# Tuning a nanobody against a PemK/MazF family toxin

The surface this nanobody covers is a mix of strands and loops, with a lysine- and arginine-rich stretch beside a largely hydrophobic patch. It belongs to a PemK/MazF family toxin from a type II toxin-antitoxin system of the Rhizobium/Agrobacterium group.

Target: MAITFSPKRGAILMCDFDMSFVEPEMRKKRQVAVISIASNNHRHGAMPGTCTIIPFSTVEPKTIDPDDIFFPLGSYWSLTVPCWARCKLITTVSHARLDLVLRNGKRHPSEFLRSEHMDEIAKGINYSLGF

Starting nanobody: QVQLVESGGGLVQTGGSLRLSCAASGRIDDSWWMGWFRQAPGKEREFVSSIKWKDGRTFYANSVKGRFTISRDNAKNTVYLQMNSLKAEDTAVYYCAAVDMSSGTDVIPDVKVYWGQGTQVTVSS

This is the structural model for those sequences.
């Protein structure tokens, strides 16, 4: 069930990418990190807004570039196994694609990335976009 | 199910060394990862080091690179953390963690992370 609140920067949420995609776009329901600022994350009254996110994947890149940010096992309750934040796959999505992360089949309050991980992601985004 | 038991913590002076051990009861095989985390009072738990069971690949937090070494003994289902050149900021409860990444999927699964009860490391000047 989609979120009914404005997501905050750094939140780890679930994103449903299977709702209309074209290969080789990101697929499946997977964790994402919200990286957009508060003014860009708000709802439009009762209607969903948008936010900009970075997806996580368990697949190790063949070449680990500066825009592939490693997250070791158990860093967060929402990120149980070793995984990578794929900054090159930055995208803006509707709140309607977003839900809370489940653990043991239950929704949990959003975890938030610590400042060190947000800093690494910021550097990865700059690398991906050439800034 | 897996149970994890840490040992080897204690009091040590700055510049000293300690070796932590974490023994797993139950089978640890190629799909598993094991690692170490630590938590100082009033701070969030932070990653220290991990090892991939299949090939022994290791990962370290920047704060411990060059000082700490993770290793494993497959026969004993045990991981070790050799901690050298200890600093006051290394004082924390150290937790062993393990997870079975058996799915082979590219999506992070809703799986249980196994945690030990922790062992105290105190570094004094």
């Amino acid at each position: 069930m989609a979120i009914t609140f404005s997501p905050k920067r750094g939140a780890i949420l679930m994103c449903d990418f299977d709702m209309s995609f074209v290969e080789p776009e990101m697929r499946k329901k997977r964790q994402v990190a919200v990286i957009s600022i508060a003014s860009n994350n708000h709802r439009h009254g009762a209607m969903p807004g948008t936010c900009t996110i970075i997806p996580f994947s368990t697949v190790e890149p063949k070449t680990i570039d500066p825009d592939d940010i490693f997250f070791p096992l158990g860093s967060y309750w929402s990120l149980t196994v070793p995984c990578w934040a794929r900054c090159k796959l930055i995208t803006t999505v509707s709140h309607a694609r977003l839900d809370l992360v489940l653990r043991n089949g239950k929704r949990h309050p959003s975890e938030f990335l610590r400042s060190e991980h947000m800093d690494e992601i910021a550097k990865g985004i700059n690398y991906s976009l050439g800034f | 199910q897996v149970q994890l038991v840490e040992s080897g913590g204690g009091l040590v002076q700055t510049g000293g060394s300690l070796r932590l051990s974490c023994a797993a009861s139950g089978r640890i095989d190629d799909s598993w990862w094991m690692g170490w985390f630590r938590q100082a009072p009033g701070k969030e738990r932070e990653f220290v080091s991990s090892i991939k069971w299949k090939d022994g690949r290791t990962f370290y937090a920047n704060s411990v690179k060059g000082r700490f070494t993770i290793s494993r003994d497959n026969a004993k289902n045990t991981v070790y953390l050799q901690m050298n050149s200890l600093k006051a900021e290394d004082t924390a409860v150290y937790y062993c963690a393990a997870v079975d990444m058996s799915s082979g999927t590219d999506v992070i699964p809703d799986v249980k992370v196994y945690w030990g009860q922790g062992t105290q490391v105190t570094v004094s000047s």

All structures and binding outcomes here are predicted, not measured. Each design makes one swap in the nanobody's parent sequence, meaning the best one so far. Numbering runs sequentially along each chain, not by an antibody scheme.

## K52R

Binder Lys52, in CDR2, has no steady contact with the target. The K52R variant's affinity is estimated to be higher than that of the starting nanobody, so it becomes the parent sequence. Arg52 forms a salt bridge with target Glu60, probably because its longer reach and broad guanidinium group meet the carboxylate more easily.

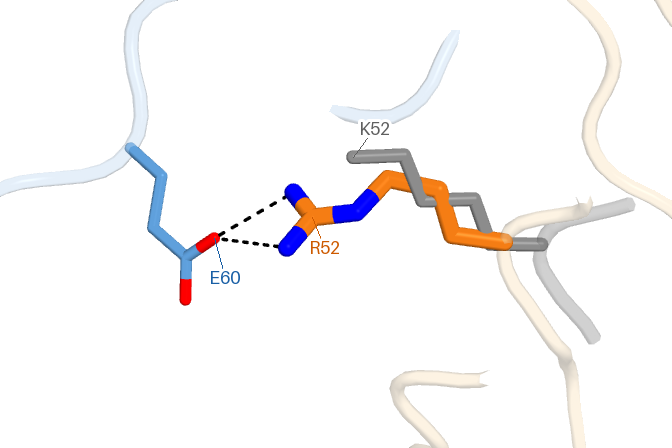
K52R beside target Glu60, with the old side chain gray, the new one orange and the target blue. These views use one predicted model apiece and draw its polar contacts as dashes; the text follows the consensus of the predictions, so the two can differ.

## K54R

Binder Lys54, also in CDR2, lacks a consistent partner on the target. With K54R, predicted affinity stays about level, and the parent sequence is kept. Arg54 finds no lasting contact either, which likely explains the indifference.

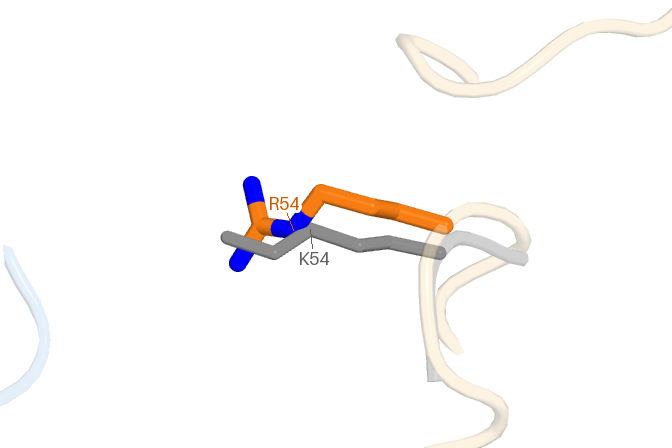
K54R, with no target residue near enough to draw.

## W33M

Binder Trp33, in CDR1, rests against target Phe70 and Pro82. The W33M variant shows greatly reduced binding in the prediction and is dropped. No reliable bound arrangement emerges, so there are no new contacts to read. A thin, flexible methionine probably cannot replace the broad indole face on this hydrophobic patch.

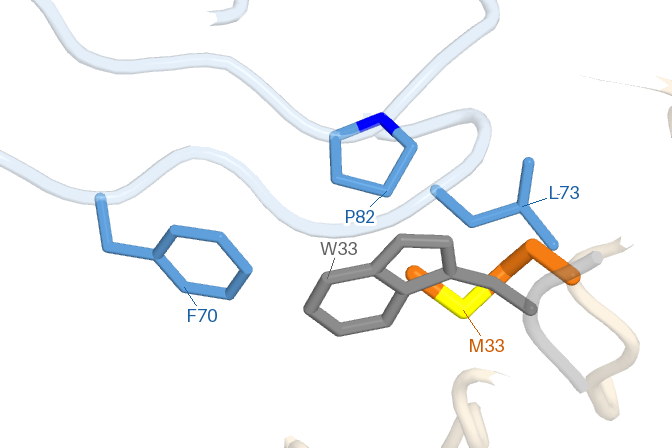
W33M with target Phe70, Leu73 and Pro82.

## V107S

Binder Val107, in CDR3, lies against target Lys28 and Arg30. Swap in serine, and computed affinity is much improved, so V107S joins K52R in the parent sequence.

Ser107 still touches Lys28 and adds a hydrogen bond to the backbone of target Lys29. The nanobody also shifts. Its Trp33 gains target Pro72 and Leu73, while its Phe37 and Phe47 lose Leu73 and Pro72, respectively. Binder Glu44 trades a salt bridge with target Arg114 for packing against target Arg103. A small hydroxyl plausibly suits this polar stretch better than a branched hydrocarbon, though the repositioning may also contribute.

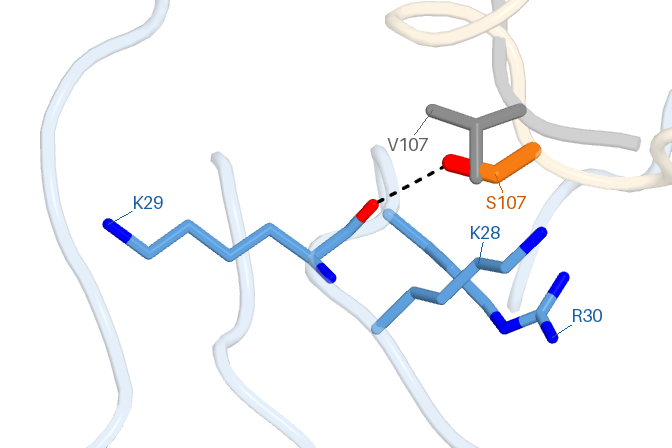
V107S with target Lys28, Lys29 and Arg30.

## K54R with Ser107 in place

In the new parent sequence, binder Lys54 just grazes target Glu60. Should K54R be made here, recognition of the target is expected to continue about unaltered, so the swap is not kept. Arg54 does form a salt bridge with Glu60, but the cost of shedding water from both charges may cancel the benefit.

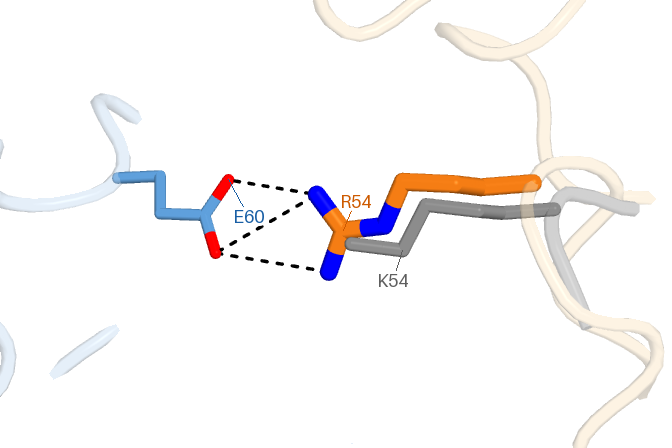
K54R with target Glu60.

## D106L

Binder Asp106, in CDR3, forms salt bridges with target Lys28 and Arg30, makes backbone hydrogen bonds with target Arg30 and Thr58, and touches target Val59. If D106L were made, modelled binding would be severely compromised, so Asp106 stays.

Of those contacts, Leu106 keeps only backbone bonding to Thr58. Binder Thr105 also loses its hydrogen bond to Lys28. Removing the charge beside two basic residues is the likely problem, and new packing by binder Phe37 and Phe59 does not compensate.

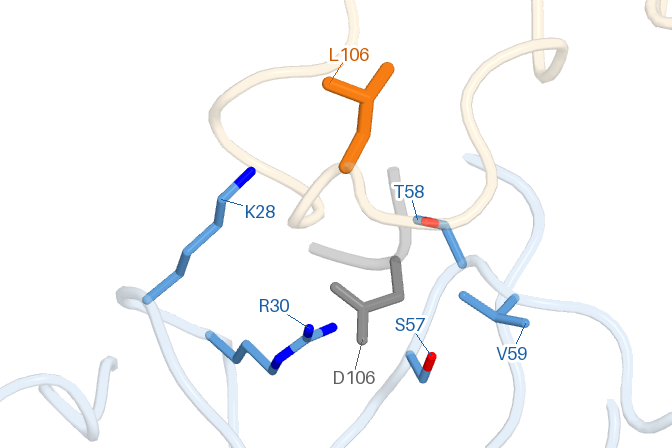
D106L with target Lys28, Arg30, Ser57, Thr58 and Val59.

## D106N

This swap replaces binder Asp106, the partner of target Lys28 and Arg30, with a neutral residue of nearly the same shape. Affinity is estimated to be lower than that of the parent sequence, and the design is set aside.

Asn106 touches target Arg30 and Val59, hydrogen-bonds to target Ser57 and keeps a backbone bond to target Thr58, but the salt bridges are gone. The loss is milder than with leucine, which suggests that shape and polarity help but cannot replace the charge.

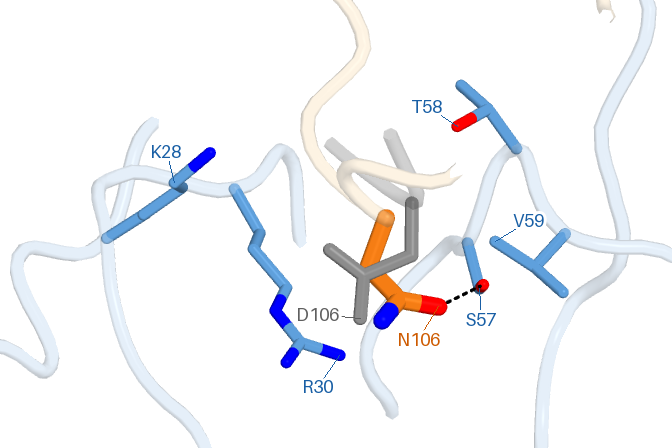
D106N with target Lys28, Arg30, Ser57, Thr58 and Val59.

## P109E

Binder Pro109, in CDR3, sits against target Met14. For P109E, predicted affinity stays roughly level, and the parent sequence stands. Glu109 hydrogen-bonds to target Gln31 and forms a salt bridge with target Arg103. Meanwhile, the binder's framework residues Glu44 and Arg45 lose contacts with the target's Arg103 and Asn104 loop, so gains and losses appear to balance.

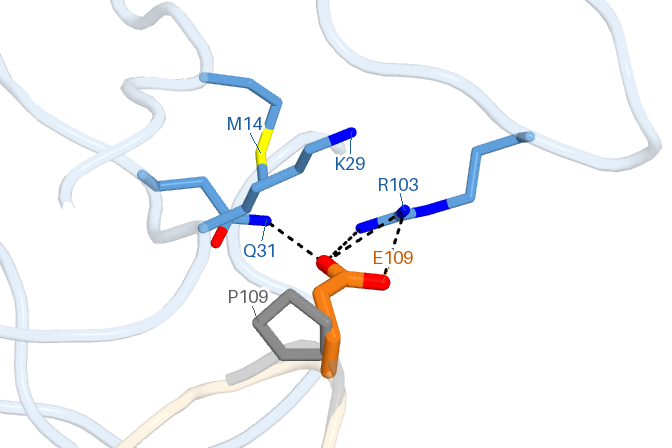
P109E with target Met14, Lys29, Gln31 and Arg103.

## P109D

Here the shorter acid replaces binder Pro109 next to target Met14. The P109D variant shows essentially unchanged computed binding and is not carried forward. Asp109 makes the same bonds to target Gln31 and Arg103, and the same framework contacts disappear. Either acid seems merely to exchange one grip on that loop for another.

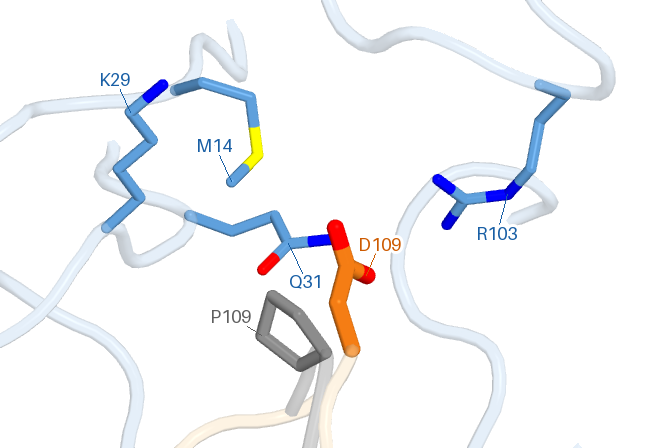
P109D with target Met14, Lys29, Gln31 and Arg103.

## D106I

D106I puts a branched hydrocarbon where binder Asp106 pairs with target Lys28 and Arg30 and bonds to target Thr58. Predicted affinity is much worsened, and the swap is discarded.

Ile106 only leans on Arg30 and Thr58, without salt bridges or hydrogen bonds. The nanobody moves, and its Trp33 loses target Pro72 and Leu73. Lost charge again seems central, and branching close to the main chain may further disturb backbone bonding.

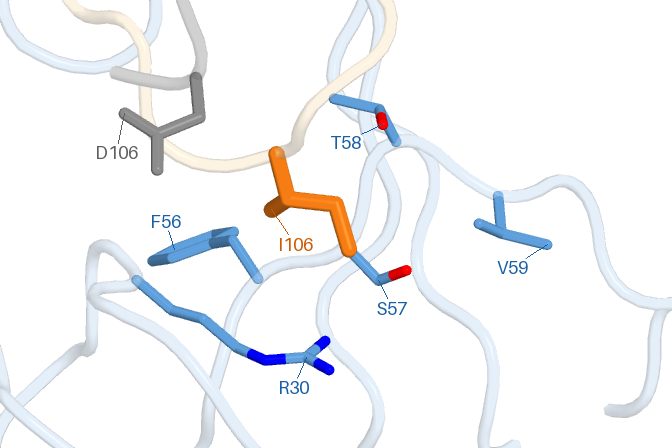
D106I with target Arg30, Phe56, Ser57, Thr58 and Val59, with the old binder laid onto the new pose.

## V113N

Binder Val113, late in CDR3, only brushes target Thr80 and Val81. Should V113N be made, recognition is predicted to deteriorate sharply, so valine stays.

Asn113 brushes the same residues, and its own contacts do not explain the drop. Elsewhere, hydrogen bonds from binder Glu44 to target Asn104 and from binder Thr105 to target Thr58 are lost. Valine may help hold CDR3 in shape.

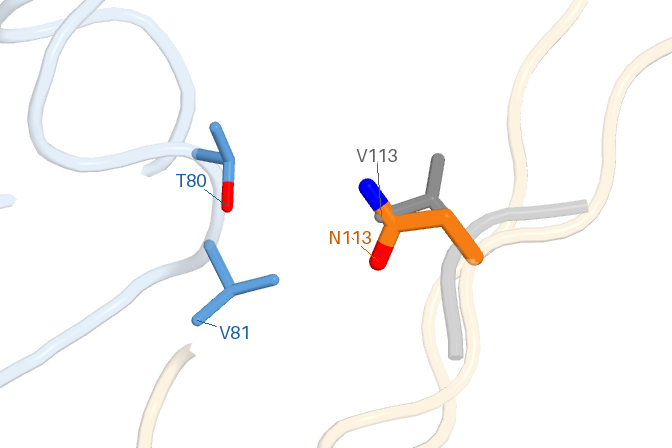
V113N with target Thr80 and Val81.

## F59P

Binder Phe59, in CDR2, lies against target Pro72. If F59P were made, binding would be expected to suffer badly, and the design is dropped. The prediction cannot place this variant on the target with confidence. Proline removes both an aromatic ring and a backbone NH, so lost packing, a distorted backbone or both could be responsible.

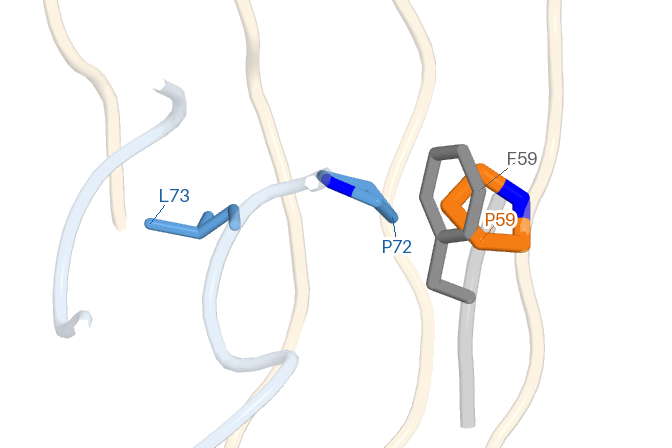
F59P with target Pro72 and Leu73.

## I108E

Binder Ile108, in CDR3, nestles among target Gln31, Thr58, Leu79, Val81 and Cys83. The I108E variant's affinity is estimated to be far below that of the parent sequence, which is retained. The binder shifts, and Glu108 forms salt bridges with target Arg27 and Lys28 instead. The largely nonpolar pocket probably disfavors a charge, and the new ion pairs do not repay leaving it.

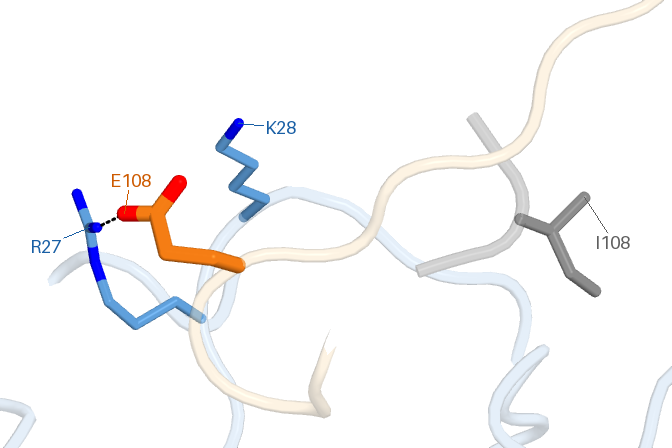
I108E with target Arg27 and Lys28, with the old binder laid onto the new pose.

## S107D

Binder Ser107 touches target Lys28 and hydrogen-bonds to the backbone of target Lys29. With S107D, computed affinity falls steeply, so serine stays.

Despite its basic neighbors, Asp107 makes only glancing contact with target Lys28, Lys29, Arg30 and Thr58. Binder Asp106 also loses its backbone-to-backbone bond with Thr58. The position may need a small hydrogen-bond donor, a role a carboxylate cannot fill.

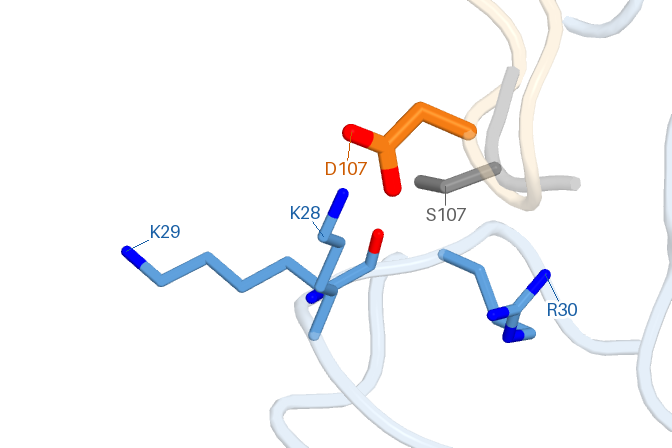
S107D with target Lys28, Lys29 and Arg30.

## I108T

I108T keeps the branching of binder Ile108 but offers a smaller, more polar side chain to the pocket around target Leu79, Val81 and Cys83. The variant shows much weaker predicted binding and is not kept. Thr108 holds no stable target contact. Together with the glutamate result, this suggests that the pocket needs hydrophobic bulk.

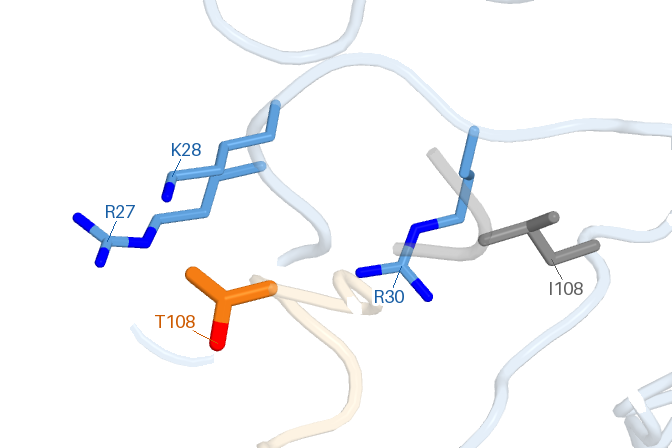
I108T with target Arg27, Lys28 and Arg30, with the old binder laid onto the new pose.

## S107Y

S107Y puts a large ring where binder Ser107 meets target Lys28 and the Lys29 backbone. Modelled affinity is greatly worsened, and the parent sequence stands. Tyr107 lies against target Arg30 and loses serine's contacts, while binder Thr105 and Pro109 lose target Lys28 and Met14, respectively. Tyrosine's hydroxyl probably sits too far out to make serine's hydrogen bond.

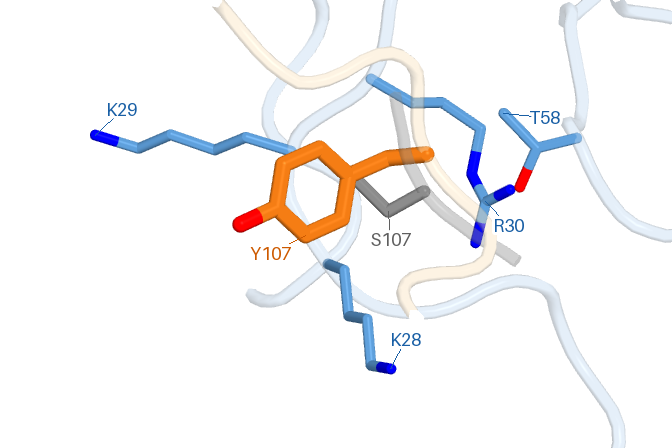
S107Y with target Lys28, Lys29, Arg30 and Thr58.

## What this target wants from a binder

The best design carries K52R and V107S. It has a confidently modelled interface and is predicted to bind far better than the starting nanobody.

Final sequence: QVQLVESGGGLVQTGGSLRLSCAASGRIDDSWWMGWFRQAPGKEREFVSSIRWKDGRTFYANSVKGRFTISRDNAKNTVYLQMNSLKAEDTAVYYCAAVDMSSGTDSIPDVKVYWGQGTQVTVSS

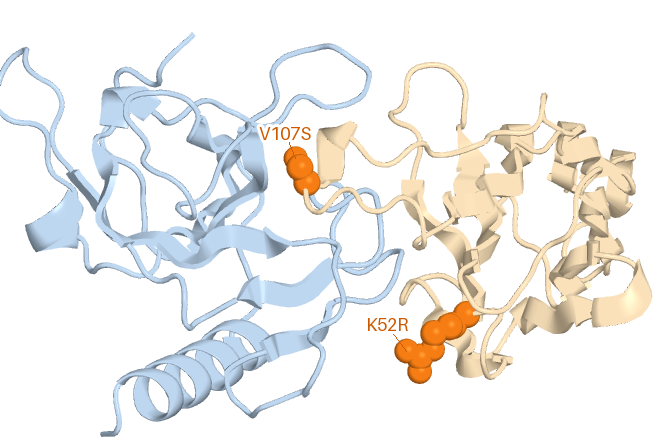
The final complex, with the target pale blue, the binder pale orange and the K52R and V107S side chains as orange spheres.

The predictions favor three different chemistries side by side in the binder's CDR3. Asp106 supplies a negative charge for target Lys28 and Arg30. Ser107 offers a small, neutral hydroxyl to the backbone of target Lys29. Ile108 fills the pocket around target Leu79, Val81 and Cys83.

They also favor keeping the binder's aromatic Trp33 and Phe59 on the patch around target Pro72, and keeping binder Val113, though each was tested with only one swap. Binder Arg52 helps when introduced, but its salt bridge to target Glu60 is not among the final contacts, so its later role is uncertain. Binder position 54 accepts lysine or arginine, and position 109 accepts proline or either acid.

The predictions argue against removing the charge at binder position 106, putting bulk or an acid at 107, or making 108 polar. They also caution against treating every new salt bridge as a gain, since those formed at 54, 108 and 109 bring no improvement in predicted affinity.